# Reading a nanobody interface on an actinomycete integrase

The surface covered by this nanobody combined helices with neighboring loops and offered a mixture of charged, aliphatic and aromatic side chains. It belonged to an integrase from Actinomycetes, of which the sequence here may be a single domain.

Target sequence: MRRDIAAAGSAAVAKNGYVTAIDVLLGAGWVRPEKVEDWRRGRAPYLEQVIVASLPKIGAAMRVFRSWAESTGLRPSETVYVSWTRDRRQLRFSKPGDPNIERAYRTLIVE

Starting nanobody: EVQLVESGGGLVQAGGSLRLSCVASGISIRYHPVAWYRQPPGNERDWVATIDSSLISYADSVKGRFTVSRDNAKNTLYLQMNSLEPEDTATYYCWDDILKIWGQGTLVTVSS

Computed backbone of the complex, before any changes:
């Protein structure tokens, strides 16, 4: 897990100039791109509903991602995910919508 | 000093084509999630298309007619609009999801 997340994170930063939690989930193969689009279009109530991994496993991956990001010296930034719809609703990541969990998902690592 | 500037709008006959540009200055948007929106006269701003490192997606009303692309060397986002209809008449804006900024817009008018 740690080695794979560090590799995915480094590759994403080199290619894109940033990396998101969603990039990590895609790179791990725990969510398909078309399911991310479904969520972005407002067709799923929260992202974790379409992730193919247990919540404890997702939580572990998120902690490893945060630890890796801290080790890089790159900076965290916070963004908003809005639906790709007319009303641009703020999208939810977790079933309970816990503010700390939601903020963790909205945090990206920027060069 | 960081800005997005749209251009390429104008008057076109139905069935015609236009190519819009959105040039970023003051910072590179090479790998930013960026999008086109449009605001028809008297209406709210609607999502048109997004290009993200992971996804390219279009609103159903423009799918098959519009193509979003970017040229990283020119720090520019494009919208190729084909088979234009009067309902495509709007001010078109680009949006950068990282910078949280809009351009000033470019007006597209499609006459029947």
């Amino acid at each position: 897990m740690r080695r794979d997340i560090a590799a995915a994170g480094s590759a994403a930063v080199a290619k894109n100039g940033y990396v998101t939690a969603i990039d990590v989930l895609l790179g791990a193969g725990w969510v398909r791109p078309e399911k991310v689009e479904d969520w972005r279009r407002g067709r799923a109530p929260y992202l974790e509903q379409v992730i193919v991994a247990s919540l404890p496993k997702i939580g572990a991956a998120m902690r490893v991602f945060r630890s890796w990001a801290e080790s890089t010296g790159l900076r965290p930034s916070e963004t908003v995910y809005v639906s790709w719809t007319r009303d641009r609703r703020q999208l939810r990541f977790s079933k309970p919508g816990d503010p700390n969990i939601e903020r963790a998902y909205r945090t990206l690592i920027v060069e | 000093e960081v800005q997005l500037v749209e251009s390429g709008g104008g008057l076109v006959q139905a069935g015609g084509s236009l190519r819009l540009s959105c040039v970023a200055s003051g910072i590179s948007i090479r790998y930013h999630p960026v999008a086109w929106y449009r605001q028809p006269p008297g209406n709210e701003r609607d999502w048109v298309a997004t290009i993200d490192s992971s996804l390219i997606s279009y609103a159903d009303s423009v799918k098959g007619r519009f193509t979003v692309s970017r040229d990283n060397a020119k720090n520019t986002l494009y919208l190729q609009m084909n088979s234009l209809e009067p309902e495509d008449t709007a001010t078109y804006y680009c949006w950068d999801d990282i910078l949280k900024i809009w351009g000033q817009g470019t007006l597209v008018t499609v006459s029947s």

All structures and outcomes described here were computed predictions, and none was tested in the laboratory.

A script chose each change and applied it to the incumbent, the best design up to that point. Changes always refer to the binder, and its partners are marked as target residues. Numbering runs sequentially along each chain and follows no antibody convention. CDR1, CDR2 and CDR3 are the nanobody's variable loops.

## 1. Thr50→Leu

The Thr50→Leu mutant in CDR2 ranked far lower than the starting design. Threonine had packed against target Trp84, whereas with leucine no binding arrangement could be predicted reliably. Although leucine is more hydrophobic, it is also longer, and it may not have fitted beside the indole ring.

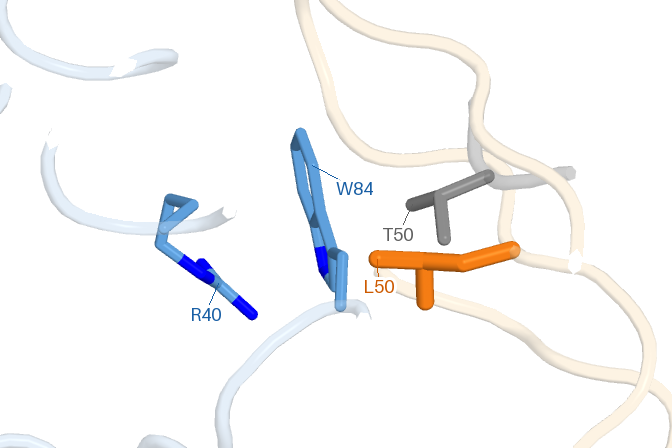
Thr50→Leu near target Arg40 and Trp84, with the old side chain gray, the new one orange and target residues blue. Dashes in these pictures mark polar contacts in a single prediction; the text counts only contacts that most of the models share.

## 2. Ile56→Pro

With Ile56→Pro in CDR2, the modelled interface deteriorated sharply. Isoleucine had no persistent target contact, yet the mutant's placement became uncertain. Proline restricts the backbone and lacks an amide hydrogen, so it perhaps distorted the segment presenting binder Leu55 and Ser57.

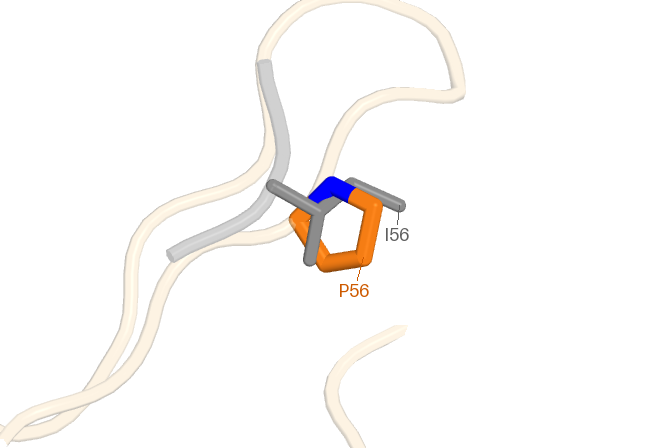
Ile56→Pro laid onto the earlier design's pose, with no target residue close enough to draw.

## 3. Leu55→Asn

Predicted binding was greatly reduced by Leu55→Asn in CDR2. Leucine had rested on Pro33 and Val36 in a target helix, and asparagine gave no dependable complex. A polar amide was probably a poor partner for this nonpolar patch.

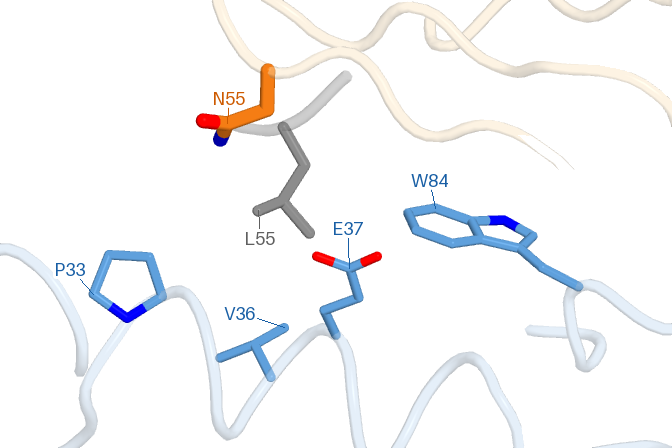
Leu55→Asn laid onto the earlier pose beside target Pro33, Val36, Glu37 and Trp84.

## 4. Leu55→Val

The Leu55→Val mutant ranked lower than the incumbent. Valine kept the hydrophobic character, but leucine's packing on target Pro33 and Val36 gave way to an uncertain placement. The shorter side chain may have lacked the necessary reach.

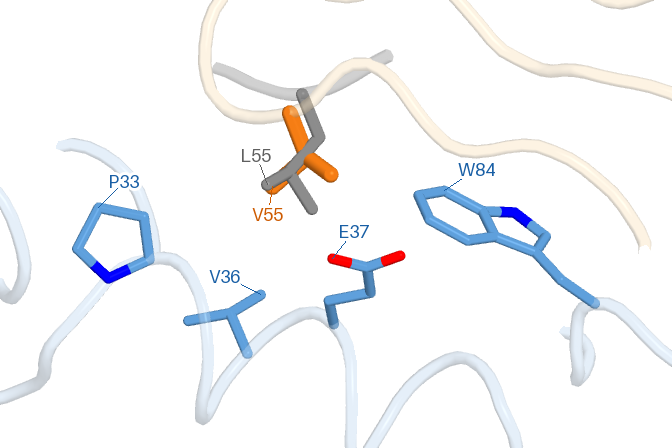
Leu55→Val among target Pro33, Val36, Glu37 and Trp84.

## 5. Ser57→Ala

Ser57→Ala in CDR2 left predicted binding essentially unchanged, and the incumbent stayed. Serine had hydrogen-bonded to target Glu37 and packed against it and Trp84; alanine kept only the Trp84 contact. Binder Ser54 also lost its hydrogen bond to target Asp23. Apparently neither bond was essential.

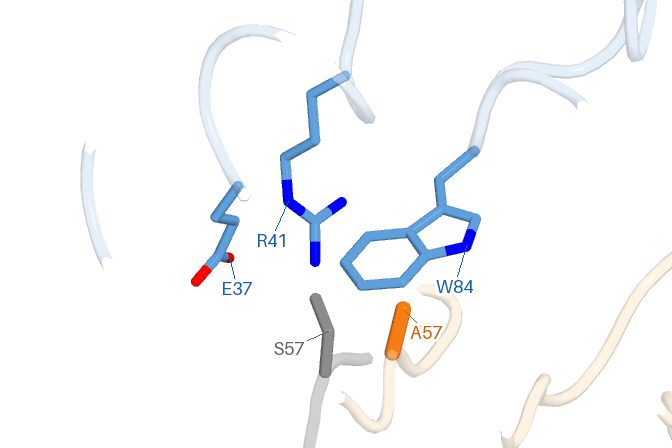
Ser57→Ala beside target Glu37, Arg41 and Trp84.

## 6. Leu55→Tyr

The modelled interface deteriorated with Leu55→Tyr. Where leucine had fitted against target Pro33 and Val36, the broad phenol ring yielded no reliable arrangement. Together with asparagine and valine, this suggested that the site needed both nonpolar chemistry and a particular size.

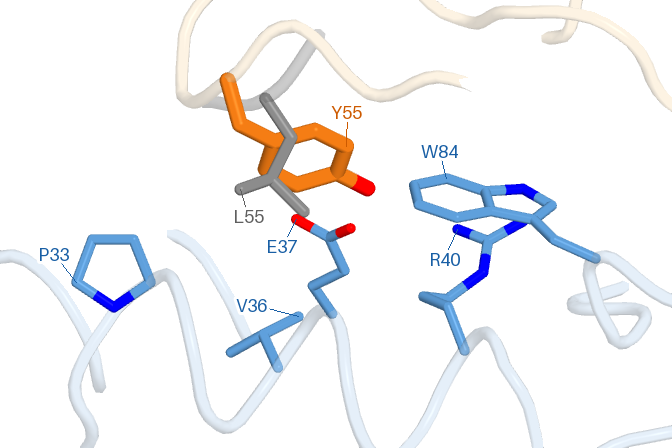
Leu55→Tyr near target Pro33, Val36, Glu37, Arg40 and Trp84.

## 7. Asp97→Glu

The Asp97→Glu mutant in CDR3 ranked about level with the incumbent and was not kept. Aspartate had only grazed target Arg40, Thr79 and Val80, while the longer glutamate formed a salt bridge with Arg40. The new charge pair brought no evident advantage.

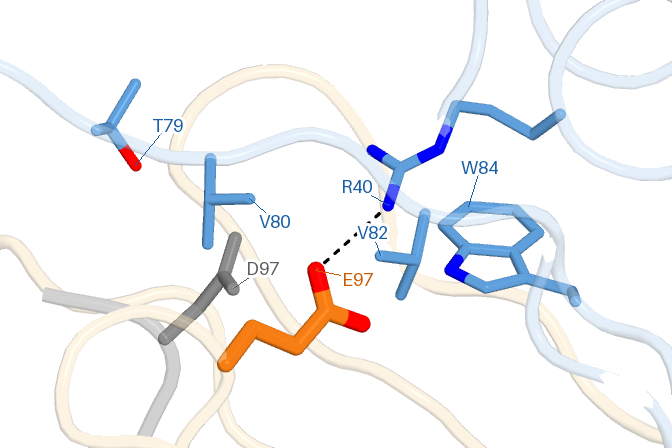
Asp97→Glu with target Arg40, Thr79, Val80 and Trp84.

## 8. Asp97→Arg

Asp97→Arg reduced predicted binding severely. Aspartate's light contacts were replaced by a complex too uncertain to interpret. Since glutamate had been tolerated, a likely cause was repulsion from target Arg40, perhaps compounded by arginine's bulk.

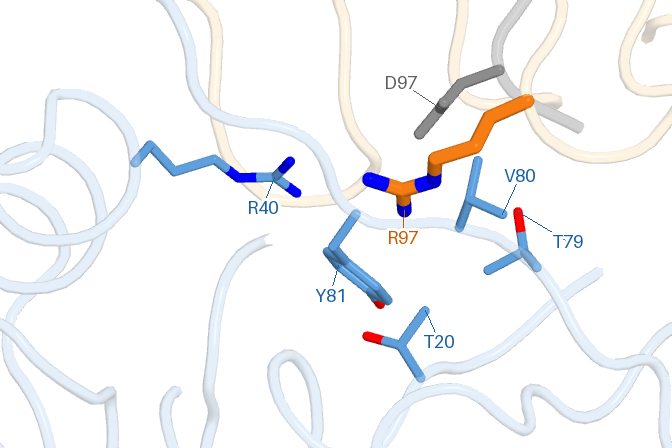
Asp97→Arg near target Arg40, Thr79 and Val80.

## 9. Ser57→Tyr

The Ser57→Tyr change ranked lower than the incumbent. Serine had sat against target Glu37 and Trp84, but the mutant could not be positioned with confidence. A space that accepted serine or alanine was plausibly too tight for an aromatic ring.

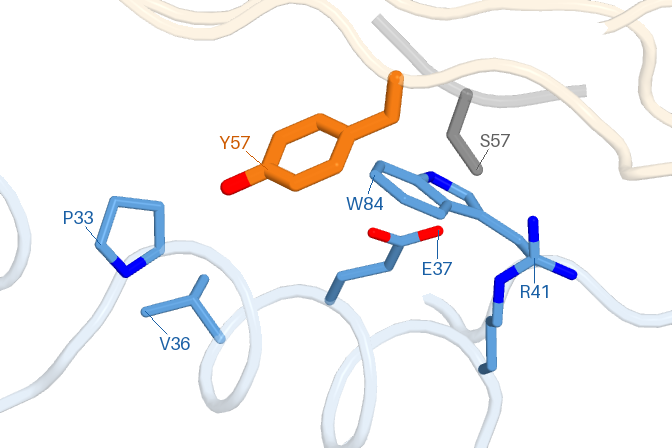
Ser57→Tyr among target Val36, Glu37, Arg41 and Trp84.

## 10. Ser57→Asp

After Ser57→Asp, the modelled interface deteriorated greatly, with no trustworthy binding arrangement. The change put a carboxylate where serine had hydrogen-bonded to target Glu37. Losing that bond had been harmless with alanine, so repulsion between the acids was the likelier explanation.

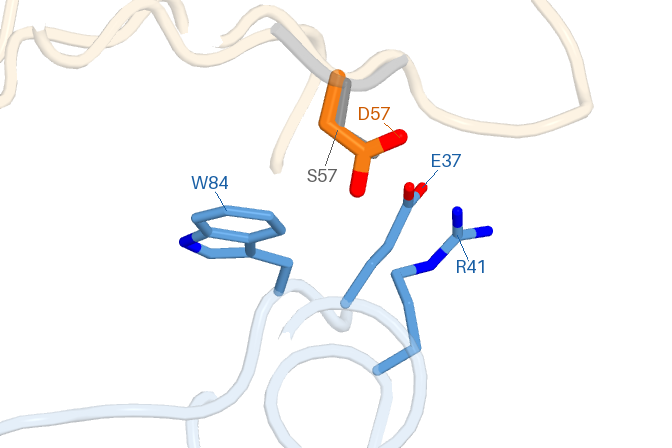
Ser57→Asp laid onto the earlier pose beside target Glu37, Arg41 and Trp84.

## 11. Tyr31→Arg

Predicted binding was about the same with Tyr31→Arg in CDR1, so tyrosine remained. It had packed on target Asn16 and Tyr18. Arginine instead packed on Lys15 and Asn16, hydrogen-bonded to the Lys15 backbone and preserved the position's backbone bond to Tyr18. The exchanged contacts seemed of similar value.

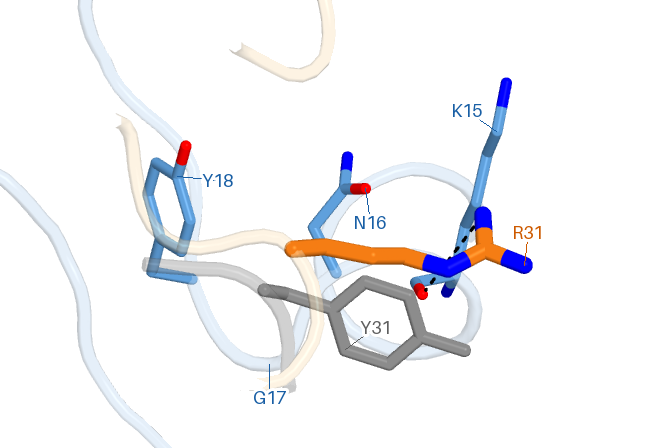
Tyr31→Arg alongside target Lys15, Asn16, Gly17 and Tyr18.

## 12. Ser53→Glu

Ser53→Glu in CDR2 ranked far below the incumbent. Serine had brushed target Asn16, Tyr18 and Asp23, whereas glutamate left the binder's position unresolved. Its extra length and a negative charge near Asp23 could both have contributed.

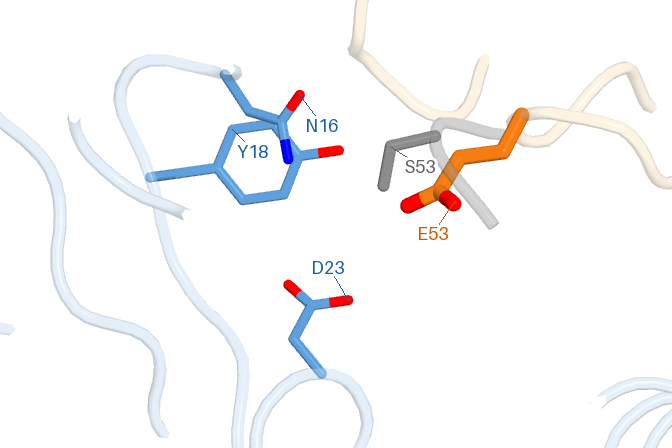
Ser53→Glu near target Asn16, Tyr18 and Asp23.

## 13. Ser53→Ile

Ser53→Ile reduced predicted binding. The uncharged, branched side chain gave no reliable complex in place of serine's faint contacts with target Asn16, Tyr18 and Asp23. Charge alone therefore could not account for both results here, and limited room was a plausible common cause.

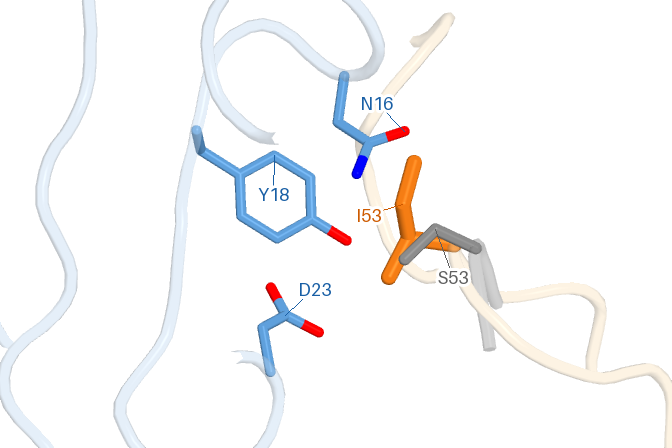
Ser53→Ile laid onto the earlier pose near target Asn16, Tyr18 and Asp23.

## 14. Ser54→Met

The modelled interface held roughly steady with Ser54→Met in CDR2, and the change was not retained. Serine's hydrogen bond to target Asp23 was traded for methionine packing on target Leu26. Elsewhere, binder Tyr37 gained a hydrogen bond to target Arg88, and binder Asp52 lost its salt bridge with target Arg40. These shifts apparently balanced.

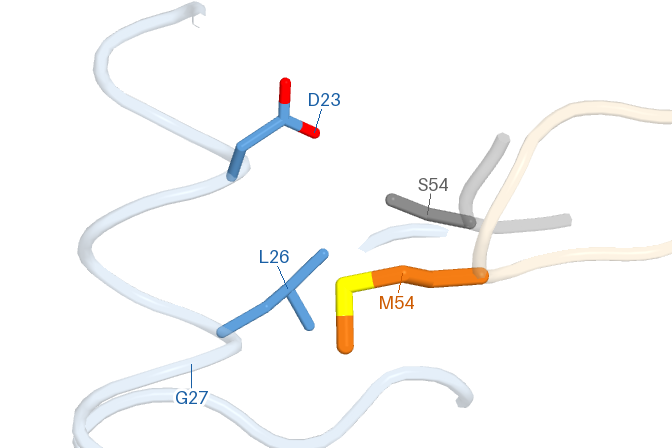
Ser54→Met beside target Asp23, Leu26 and Gly27.

## 15. Lys100→His

The Lys100→His mutant in CDR3 ranked higher and became the incumbent. Histidine kept lysine's hydrogen bond to the backbone of target Val80 and also packed against that residue, as suits a compact polar ring.

Other contacts moved as well. Binder Trp47 gained packing on target Thr85, binder Asp97 a salt bridge with target Arg40, and binder Ile98 a backbone hydrogen bond to target Thr79. The binder lost the packing of its Tyr31 on target Tyr18, along with the links from its Asp52 and Ser54 to target Arg40 and Asp23, respectively. The benefit may thus have reflected a broader resettling.

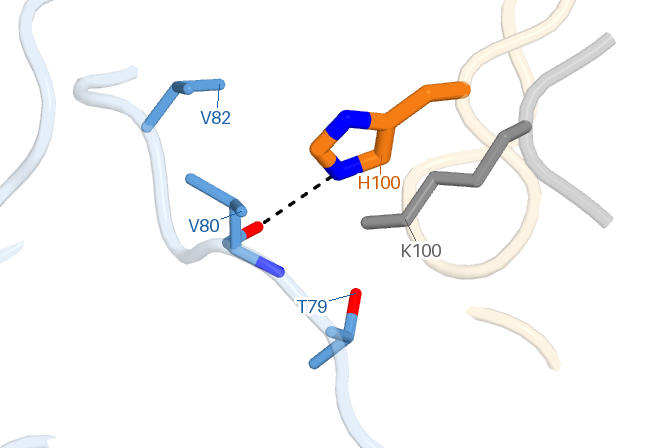
Lys100→His with target Thr79, Val80 and Val82.

## 16. Ile98→Asn

Ile98→Asn in CDR3 left predicted binding much as it was in the His100 incumbent, and was not adopted. Asparagine hydrogen-bonded to target Thr79, as isoleucine's backbone had. Binder Tyr31 shifted its packing from target Lys15 to Tyr18, while binder Asp52 and Trp95 gained packing on target Trp84 and Arg88, respectively. The loss of the bond from binder His100 to target Val80 perhaps offset these gains.

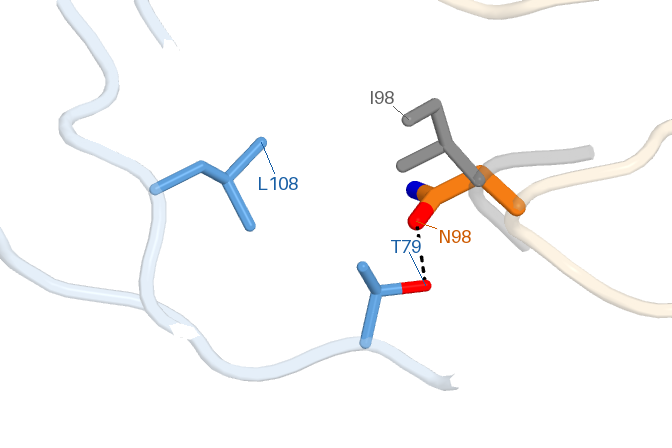
Ile98→Asn near target Thr79 and Leu108.

## 17. Tyr31→Ile

With Tyr31→Ile, the modelled interface improved, and the change was carried forward alongside His100. In the incumbent, tyrosine had packed on target Lys15 and Asn16 and made a backbone hydrogen bond to target Tyr18. Isoleucine packed on Asn16 and Tyr18 without that bond. Being more compact than tyrosine or arginine, it may have fitted this edge better.

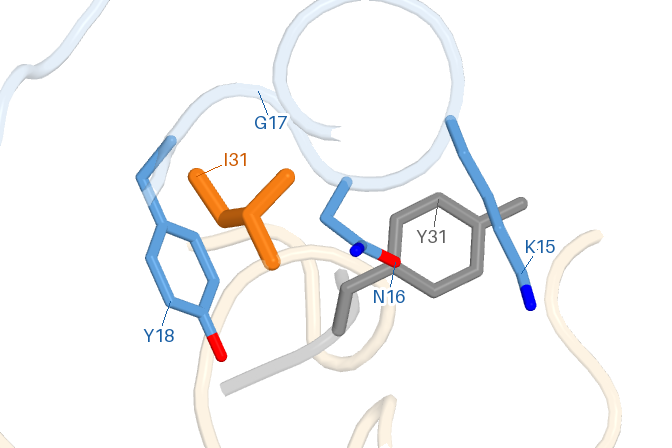
Tyr31→Ile alongside target Lys15, Asn16, Gly17 and Tyr18.

## 18. His32→Phe

Predicted binding was improved by His32→Phe in CDR1, and this mutant took over as incumbent. Both rings made only marginal contact with target Tyr18, and binder Glu44 lost a salt bridge with target Arg86. The contacts did not explain the gain, although an effect on loop shape was possible.

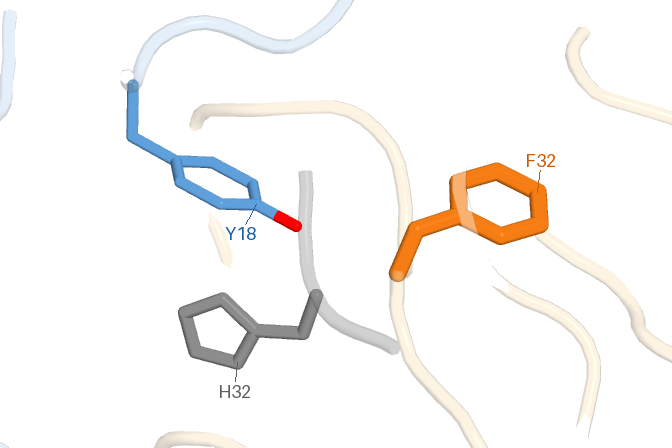
His32→Phe near target Tyr18.

## 19. Ile98→Asn

Made in the incumbent carrying Ile31, Phe32 and His100, Ile98→Asn ranked lower, so isoleucine stayed. It had both packed on target Thr79 and bonded to it through the backbone, whereas asparagine scarcely reached that residue. Binder Glu44 regained its salt bridge with target Arg86, but binder Arg30 lost a hydrogen bond to the target Ala14 backbone. A previously neutral change had become costly, perhaps because isoleucine now had packing to lose.

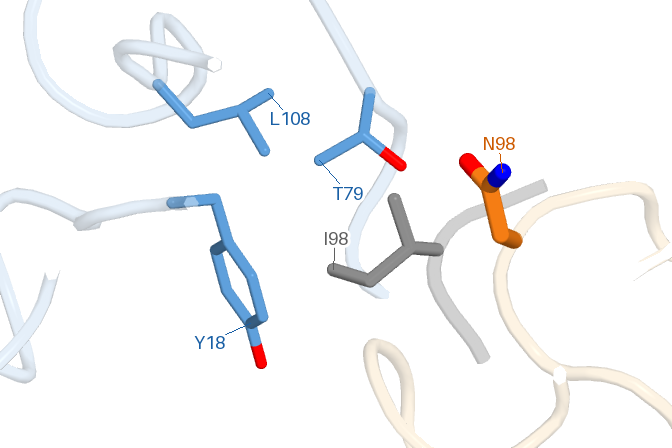
Ile98→Asn with target Tyr18, Thr79 and Leu108.

## The final design

The best design combined Tyr31→Ile, His32→Phe and Lys100→His. It ranked far higher than the start, and its interface was predicted with confidence.

Final nanobody: EVQLVESGGGLVQAGGSLRLSCVASGISIRIFPVAWYRQPPGNERDWVATIDSSLISYADSVKGRFTVSRDNAKNTLYLQMNSLEPEDTATYYCWDDILHIWGQGTLVTVSS

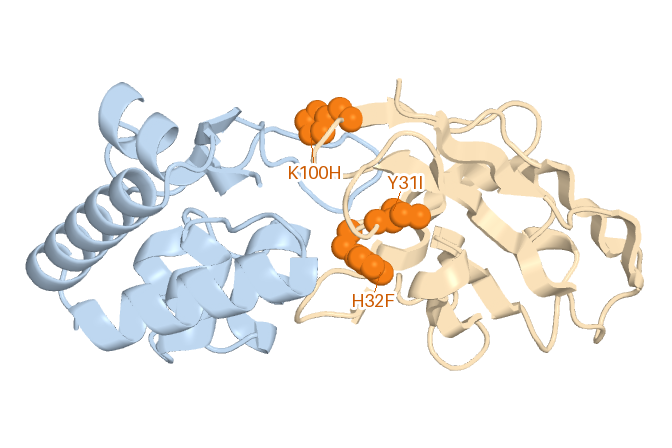
The final complex, with the target pale blue, the binder pale orange and the side chains that differ from the start as orange spheres.

## What the predictions favored

At the center, binder Trp47, Thr50, Leu55 and Ser57 packed around target Trp84, and close fit appeared crucial. The predictions favored threonine over leucine at 50, leucine at 55 against the helix bearing target Val36, and a small, neutral side chain at 57 beside target Glu37.

Along the target loop, they favored an acid at binder position 97 facing target Arg40, isoleucine at 98 against target Thr79, and histidine at 100 against target Val80. Binder Tyr37, Trp95 and Trp102 packed on target Arg88, and binder Asp46 paired with target Arg86, though these positions were never varied.

In CDR1, the predictions preferred isoleucine at 31 and phenylalanine at 32. Their benefit may have been indirect, because the final contacts came from binder Ile29 on target Tyr18 and binder Arg30 along target Ala14 to Asn16.

The features to avoid, by these predictions, were added bulk at binder positions 50, 53, 55 and 57, a shorter or polar side chain at 55, proline at 56, and like charges facing target Glu37, Arg40 or possibly Asp23.